# Editing a nanobody against a GIY-YIG nuclease superfamily protein

The target was a bacterial protein of the GIY-YIG nuclease superfamily.

Target sequence: MLLQVSMMYVYILKSLKIPERYYVGSTHDLKRRLKEHNAGYSHHTNRYKPWRIELYLGFTDERKARKFETYLKSGSGRAFAKMHF

Starting nanobody, numbered sequentially along its chain: QVQLQESGGGLVQAGGSLRLSCAASGRTFSINEMAWFRQTPGKEREFVAAIDFVLEVTLYADSVKGRLTISRGNAKNTVSLQMNVLKPDDTAVYYCAAHDPLYINGYRYWGQGTQVTVSS

All structures and binding outcomes described here were computed, not measured.

## CDR2 and CDR3 at the target surface

Trial 1 combined E56D in the binder's CDR2 with G106Q in CDR3, and predicted affinity fell sharply. E56 had formed a backbone hydrogen bond to target K31, and G106 another to target E54, but the variant could not be placed reliably on the target. Glycine permits backbone shapes that other residues resist, although neither edit could be blamed alone. The starting design remained the baseline.

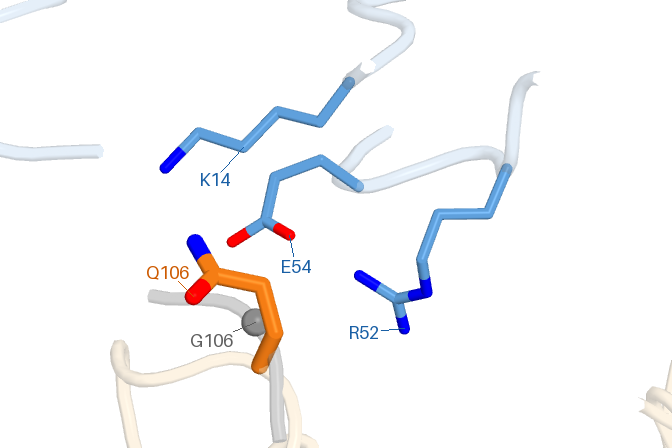
G106Q beside target K14, R52 and E54, with the old side chain gray, the new one orange and target residues blue. Here and below, any dashes link polar atoms that lie close in one sampled model; the description keeps to bonds found in a majority of the models.

Trial 2 made L55M and I104T, and computed binding went far down. Binder L55 had rested against target L30, and binder I104 against target E54, L55 and F85. No dependable complex emerged. The smaller, more polar threonine may have covered that largely hydrophobic patch poorly, though the flexible methionine could also have contributed.

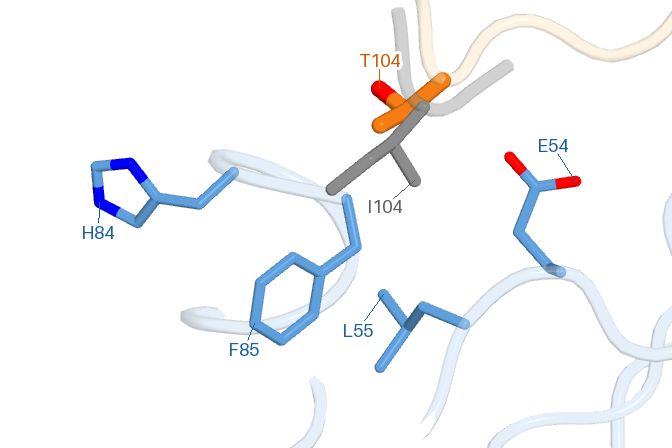
I104T near target E54, L55, H84 and F85.

## CDR1 and CDR2 near target K31 and I53

Trial 3 paired E33Q with V57I, and predicted affinity rose. In CDR1, E33 had formed a salt bridge with target R52, whereas Q33 hydrogen-bonded to the backbone of target I53. Unlike a carboxylate, an amide can donate a hydrogen bond, which may have suited this strand. The larger I57 kept valine's contact with target K31. Binder H99 gained a bond to the backbone of target E54, while binder Y107 lost its bond to target R52. Both edits entered the baseline.

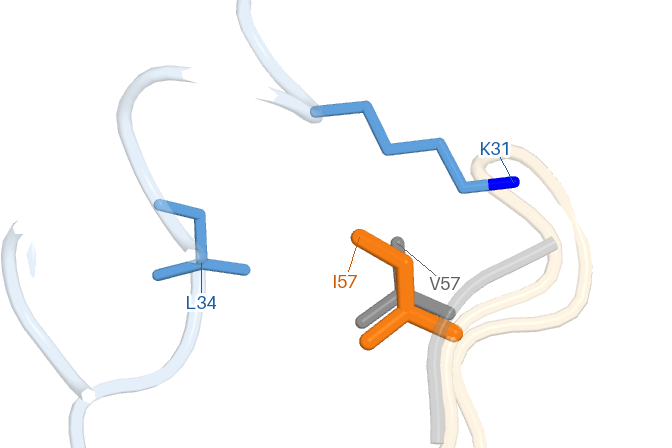
V57I beside target K31 and L34.

Trial 4, D52F, was predicted to destabilize the complex severely. Binder D52 had only grazed target I53, yet phenylalanine left the binding arrangement uncertain. So slight a contact did not explain the loss; the ring may have crowded the interface or disturbed CDR2.

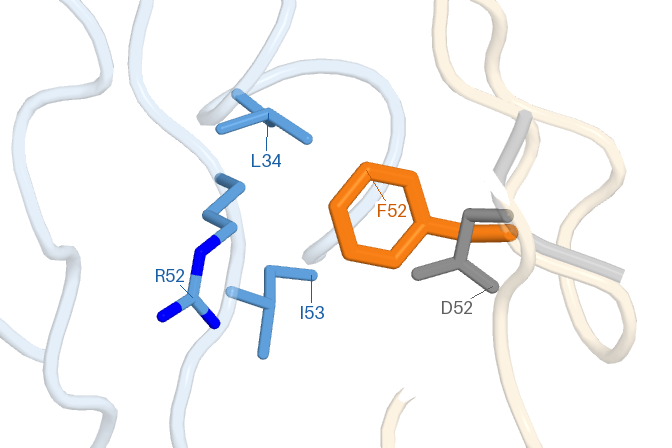
D52F with target L34, R52 and I53.

Trial 5 introduced E56Q and I57W, and predicted affinity decreased greatly. Binder position 56 lay at the fringe of target K31 before and after. W57 lay against target L34 in place of isoleucine's contact with K31, and binder L55 reached target Y56. Despite these new contacts, tryptophan may have been too bulky beside the target helix, although its effect was not isolated.

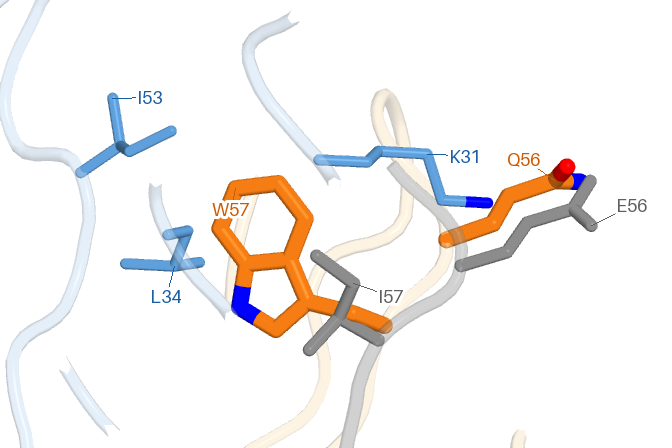
I57W and E56Q near target K31, L34 and I53.

## The L16 and R52 patch and its surroundings

Trial 6 tested Y107D, and computed binding went down steeply. The binder's tyrosine had leaned on target L16 and R52, and without it no reliable fit was found. Aspartate might seem a natural partner for arginine, but the result suggested that covering the leucine and the long arginine side chain mattered more than offering an opposite charge.

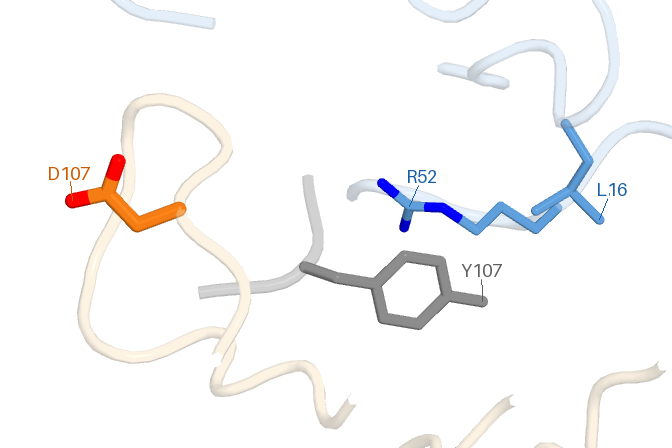
Y107D laid onto the earlier design's pose, with target L16 and R52.

Trial 7 combined Q33E, H99D and I104S, which together were expected to reduce affinity greatly. Binder Q33 and H99 had bonded to the backbones of target I53 and E54, respectively, and I104 had touched target F85. The variant's placement was uncertain. Added negative charge near target E54 and lost hydrophobic surface were both plausible causes.

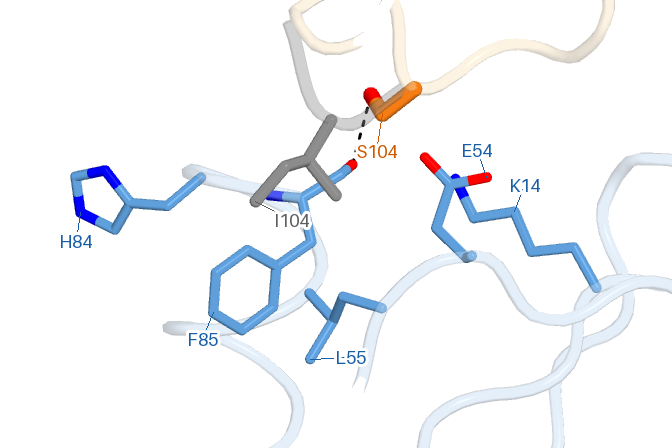
I104S among target K14, E54, L55, H84 and F85.

Trial 8 made L59F and Y107I, and predicted affinity fell far below the baseline. Binder L59 had contacted target R52, and Y107 both L16 and R52; the new contacts could not be established. Both replacements were hydrophobic, so shape probably mattered, whether through the ring added at 59 or the ring removed at 107.

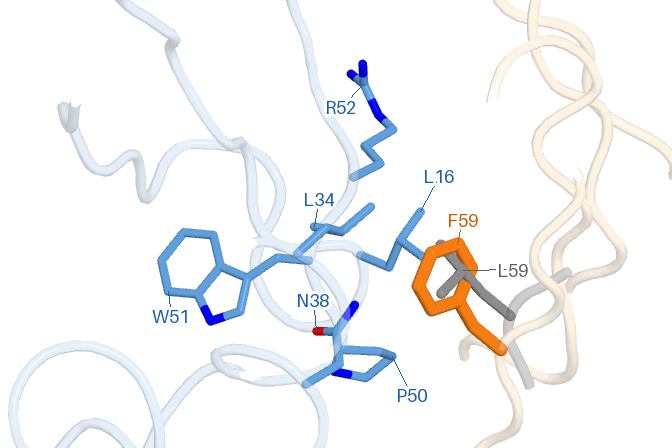
L59F near target L16, P50, W51 and R52.

Trial 9 brought together D52P, L55F and G106V, and was predicted to destabilize the complex strongly. In the baseline, binder D52 brushed target I53, binder L55 lay against target L30 and made a backbone hydrogen bond to K31, and binder G106 made one to target E54. The variant had no trustworthy docking. Proline and valine both restrict the backbone and might have distorted their loops, but the larger phenylalanine was also suspect.

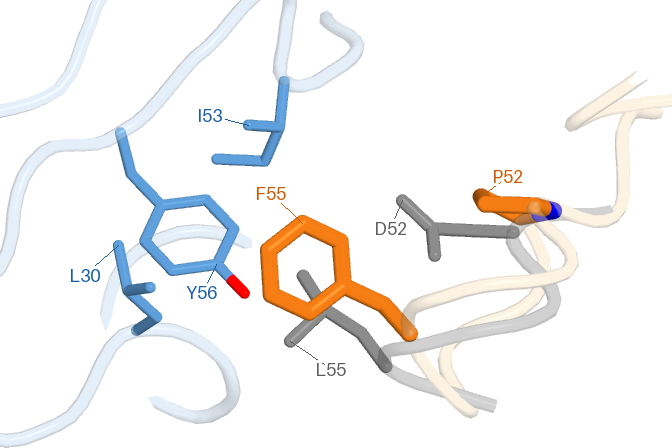
L55F and D52P with target L30, I53 and Y56.

Trial 10 tested Y107F alone, and predicted affinity increased. Phenylalanine preserved the packing against target L16 and R52, while binder Q33 gained a hydrogen bond to R52. The tyrosine had already lost its own bond to that arginine in trial 3, so removing the hydroxyl may have spared a poorly satisfied polar group while keeping the useful ring. F107 joined the baseline.

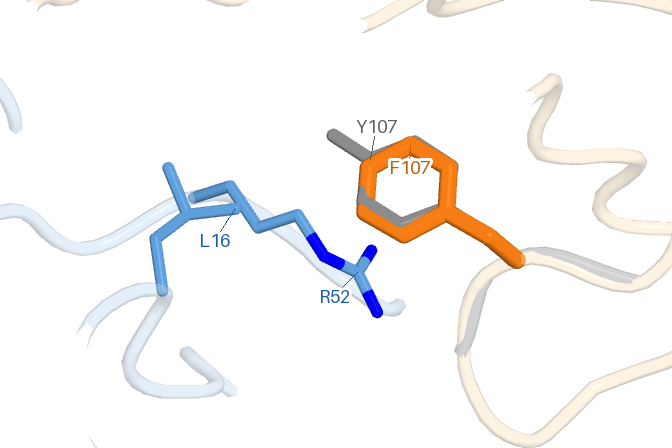
Y107F against target L16 and R52.

Trial 11 made E56Q, L59M and N105R, and computed binding was essentially unchanged. Binder position 56 still only skimmed target K31, and M59 contacted target L16 and R52 as leucine had. R105 kept the backbone hydrogen bond to target E54 and lost asparagine's bond to K14, but bonded to the backbones of target K82 and M83 and lay against F85. Binder L55 and I57 added packing with target K31 and L34, respectively. The extra contacts brought no net gain, perhaps because ordering long, flexible side chains has a cost, and the edits were not kept.

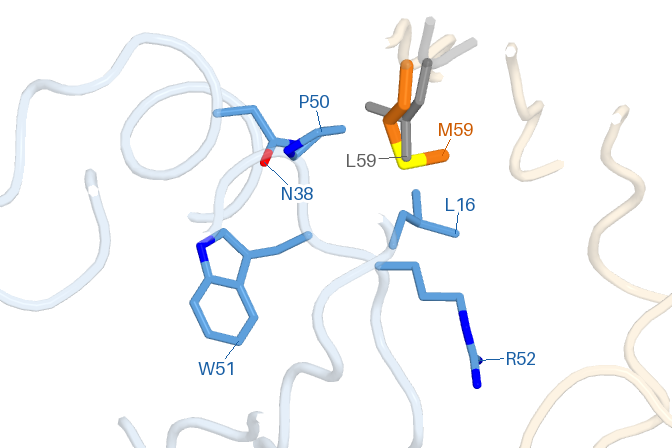
L59M near target L16, N38, P50 and R52.

## The strand around target R52 and its neighbours

Trial 12 applied the reversions Q33E and I57V, and predicted affinity fell. E33 recovered its salt bridge with target R52 in place of glutamine's hydrogen bonds to R52 and the I53 backbone. V57 touched target K31 and L34, where isoleucine had touched K31 and K35. Binder H99 switched its bond from the target E54 backbone to R52, and although binder L55 gained target Y56, L59 and F107 both lost target L16. This agreed with trial 3 in favoring Q33 and I57 as a pair, without separating them.

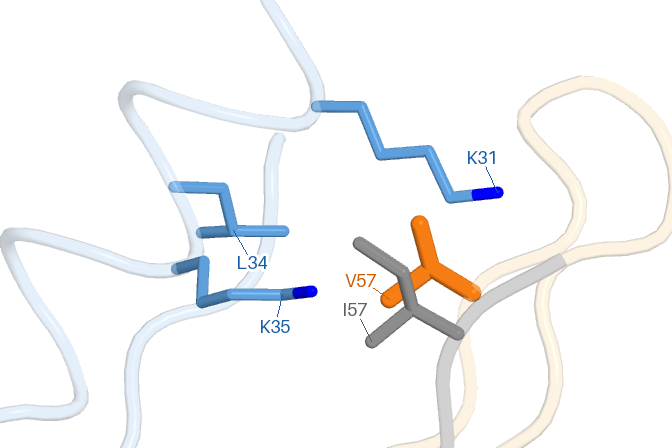
I57V beside target K31, L34 and K35.

Trial 13 combined L59I, I104N and G106Q, and was expected to enhance affinity. I59 retained target L16 and R52 and added P50. N104 gave up isoleucine's packing with target E54 and F85, staying in only faint contact with K14 and F85. Q106 lost glycine's backbone bond to target E54, but lay along K14 and R52 and hydrogen-bonded to R52 and the backbones of S15 and P19. Elsewhere, binder L55 gained target Y56, I57 gained target L34, and H99 traded its bond to the target E54 backbone for packing against R52.

Glutamine's reach and its ability to donate and accept hydrogen bonds plausibly helped. G106Q had also been part of the loss in trial 1, which suggested that either E56D or the surrounding sequence had mattered there. All three edits passed into the baseline.

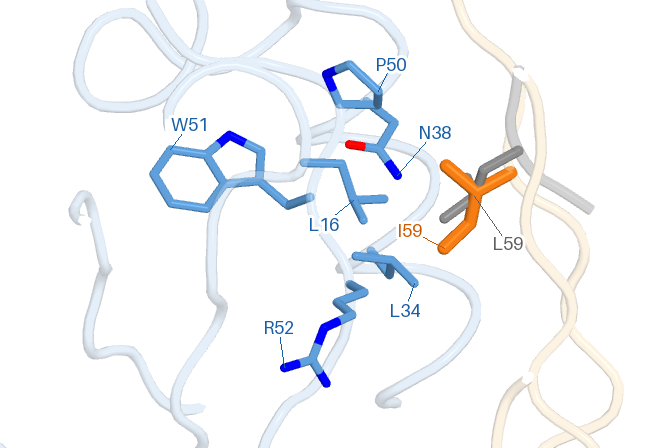
L59I near target L16, P50, W51 and R52.

Trial 14 made the reversions I59L and Q106G, and computed binding went down. L59 lost target P50, and G106 exchanged glutamine's network for the old backbone bond to target E54. The shifts at binder L55, I57 and H99 were undone, while N104 settled against target L55 and F85. Thus I104N alone did not match the baseline, and I59, Q106 or both appeared to contribute.

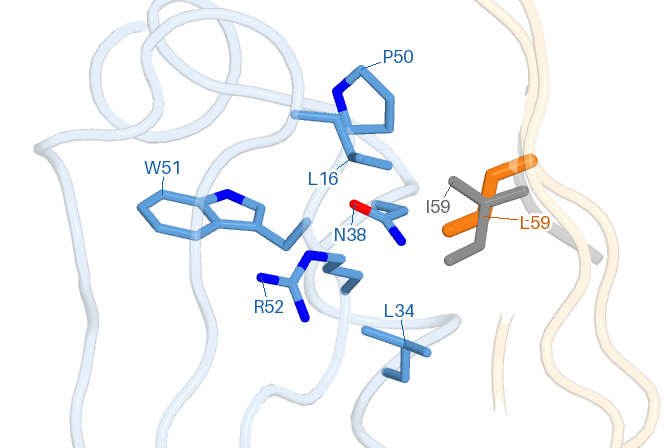
I59L with target L16, P50, W51 and R52.

Trial 15 introduced V54I and H99Y, and predicted affinity decreased. Binder position 54 scarcely met target Y56 with either side chain. Y99 kept the packing against target R52 and added a hydrogen bond to E54, while binder N105 gained contacts with target K14 and the F85 backbone. However, binder Q33 lost its bond to target R52, and Q106 lost its hold on target K14 and S15. The larger ring may have made its new bond at its neighbours' expense, though V54I could not be excluded.

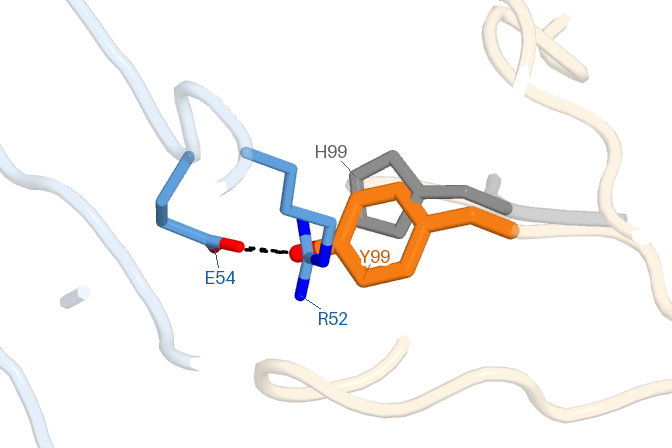
H99Y beside target R52 and E54.

Trial 16, Q106R, was predicted to destabilize the complex. Arginine formed a salt bridge with target E20 but abandoned glutamine's contacts with target K14, S15, P19 and R52. A neutral amide probably fitted between the target's lysine and arginine better than a longer, positively charged side chain did. The baseline kept Q106.

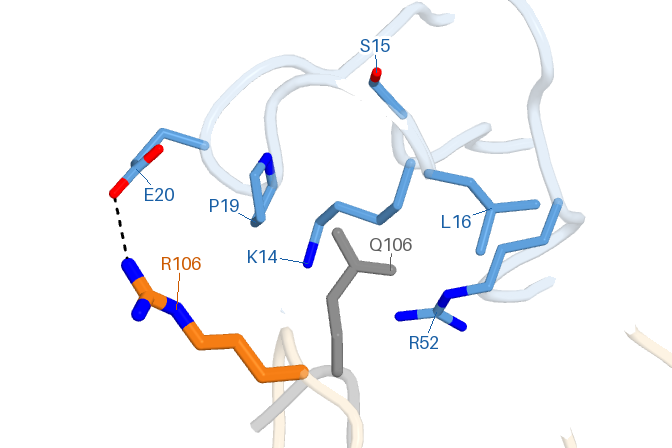
Q106R among target K14, S15, P19, E20 and R52.

## The interface as a whole

The best design came from trial 13 and carried E33Q, V57I, L59I, I104N, G106Q and Y107F. Its predicted affinity was far above that of the starting nanobody, and its interface was modelled with confidence.

Final sequence: QVQLQESGGGLVQAGGSLRLSCAASGRTFSINQMAWFRQTPGKEREFVAAIDFVLEITIYADSVKGRLTISRGNAKNTVSLQMNVLKPDDTAVYYCAAHDPLYNNQFRYWGQGTQVTVSS

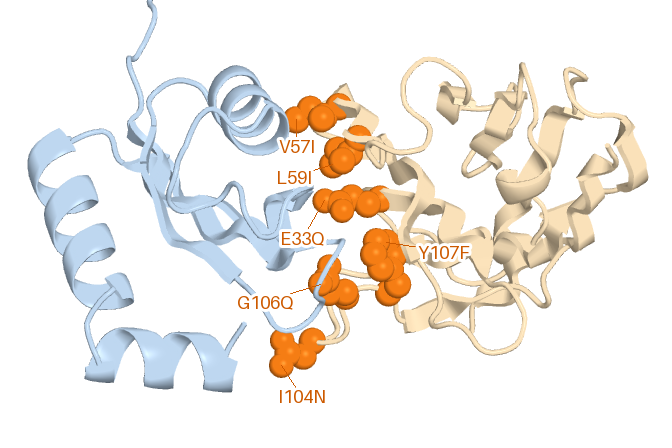
The final complex, with the target pale blue, the binder pale orange and side chains that differ from the start as orange spheres.

The predictions favored a binder that surrounded target R52 and L16 with packing and neutral hydrogen-bonding groups. Single edits gave the clearest evidence, preferring phenylalanine to tyrosine or aspartate at binder position 107, and glutamine to arginine at 106. Combined edits supported glutamine at 33, which like Q106 bonded to both R52 and the target backbone, and medium-sized aliphatic residues at 57 and 59. I57 met target K31 and L34, and I59 met target L16, P50 and R52.

Unchanged binder residues completed the interface: H99 against target R52, L55 against target I53 and Y56 with a backbone bond to K31, and the untested framework residues F47, against target L16 and P50, and D62, paired with target K49.

The predictions argued against aspartate at binder position 107, arginine at 106 and phenylalanine at 52. Less directly, they disfavored glutamate at 33 and large aromatic replacements at 55, 57, 59 and 99. Overall, they favored close-fitting hydrophobic side chains and well-placed amides over added bulk or an extra salt bridge.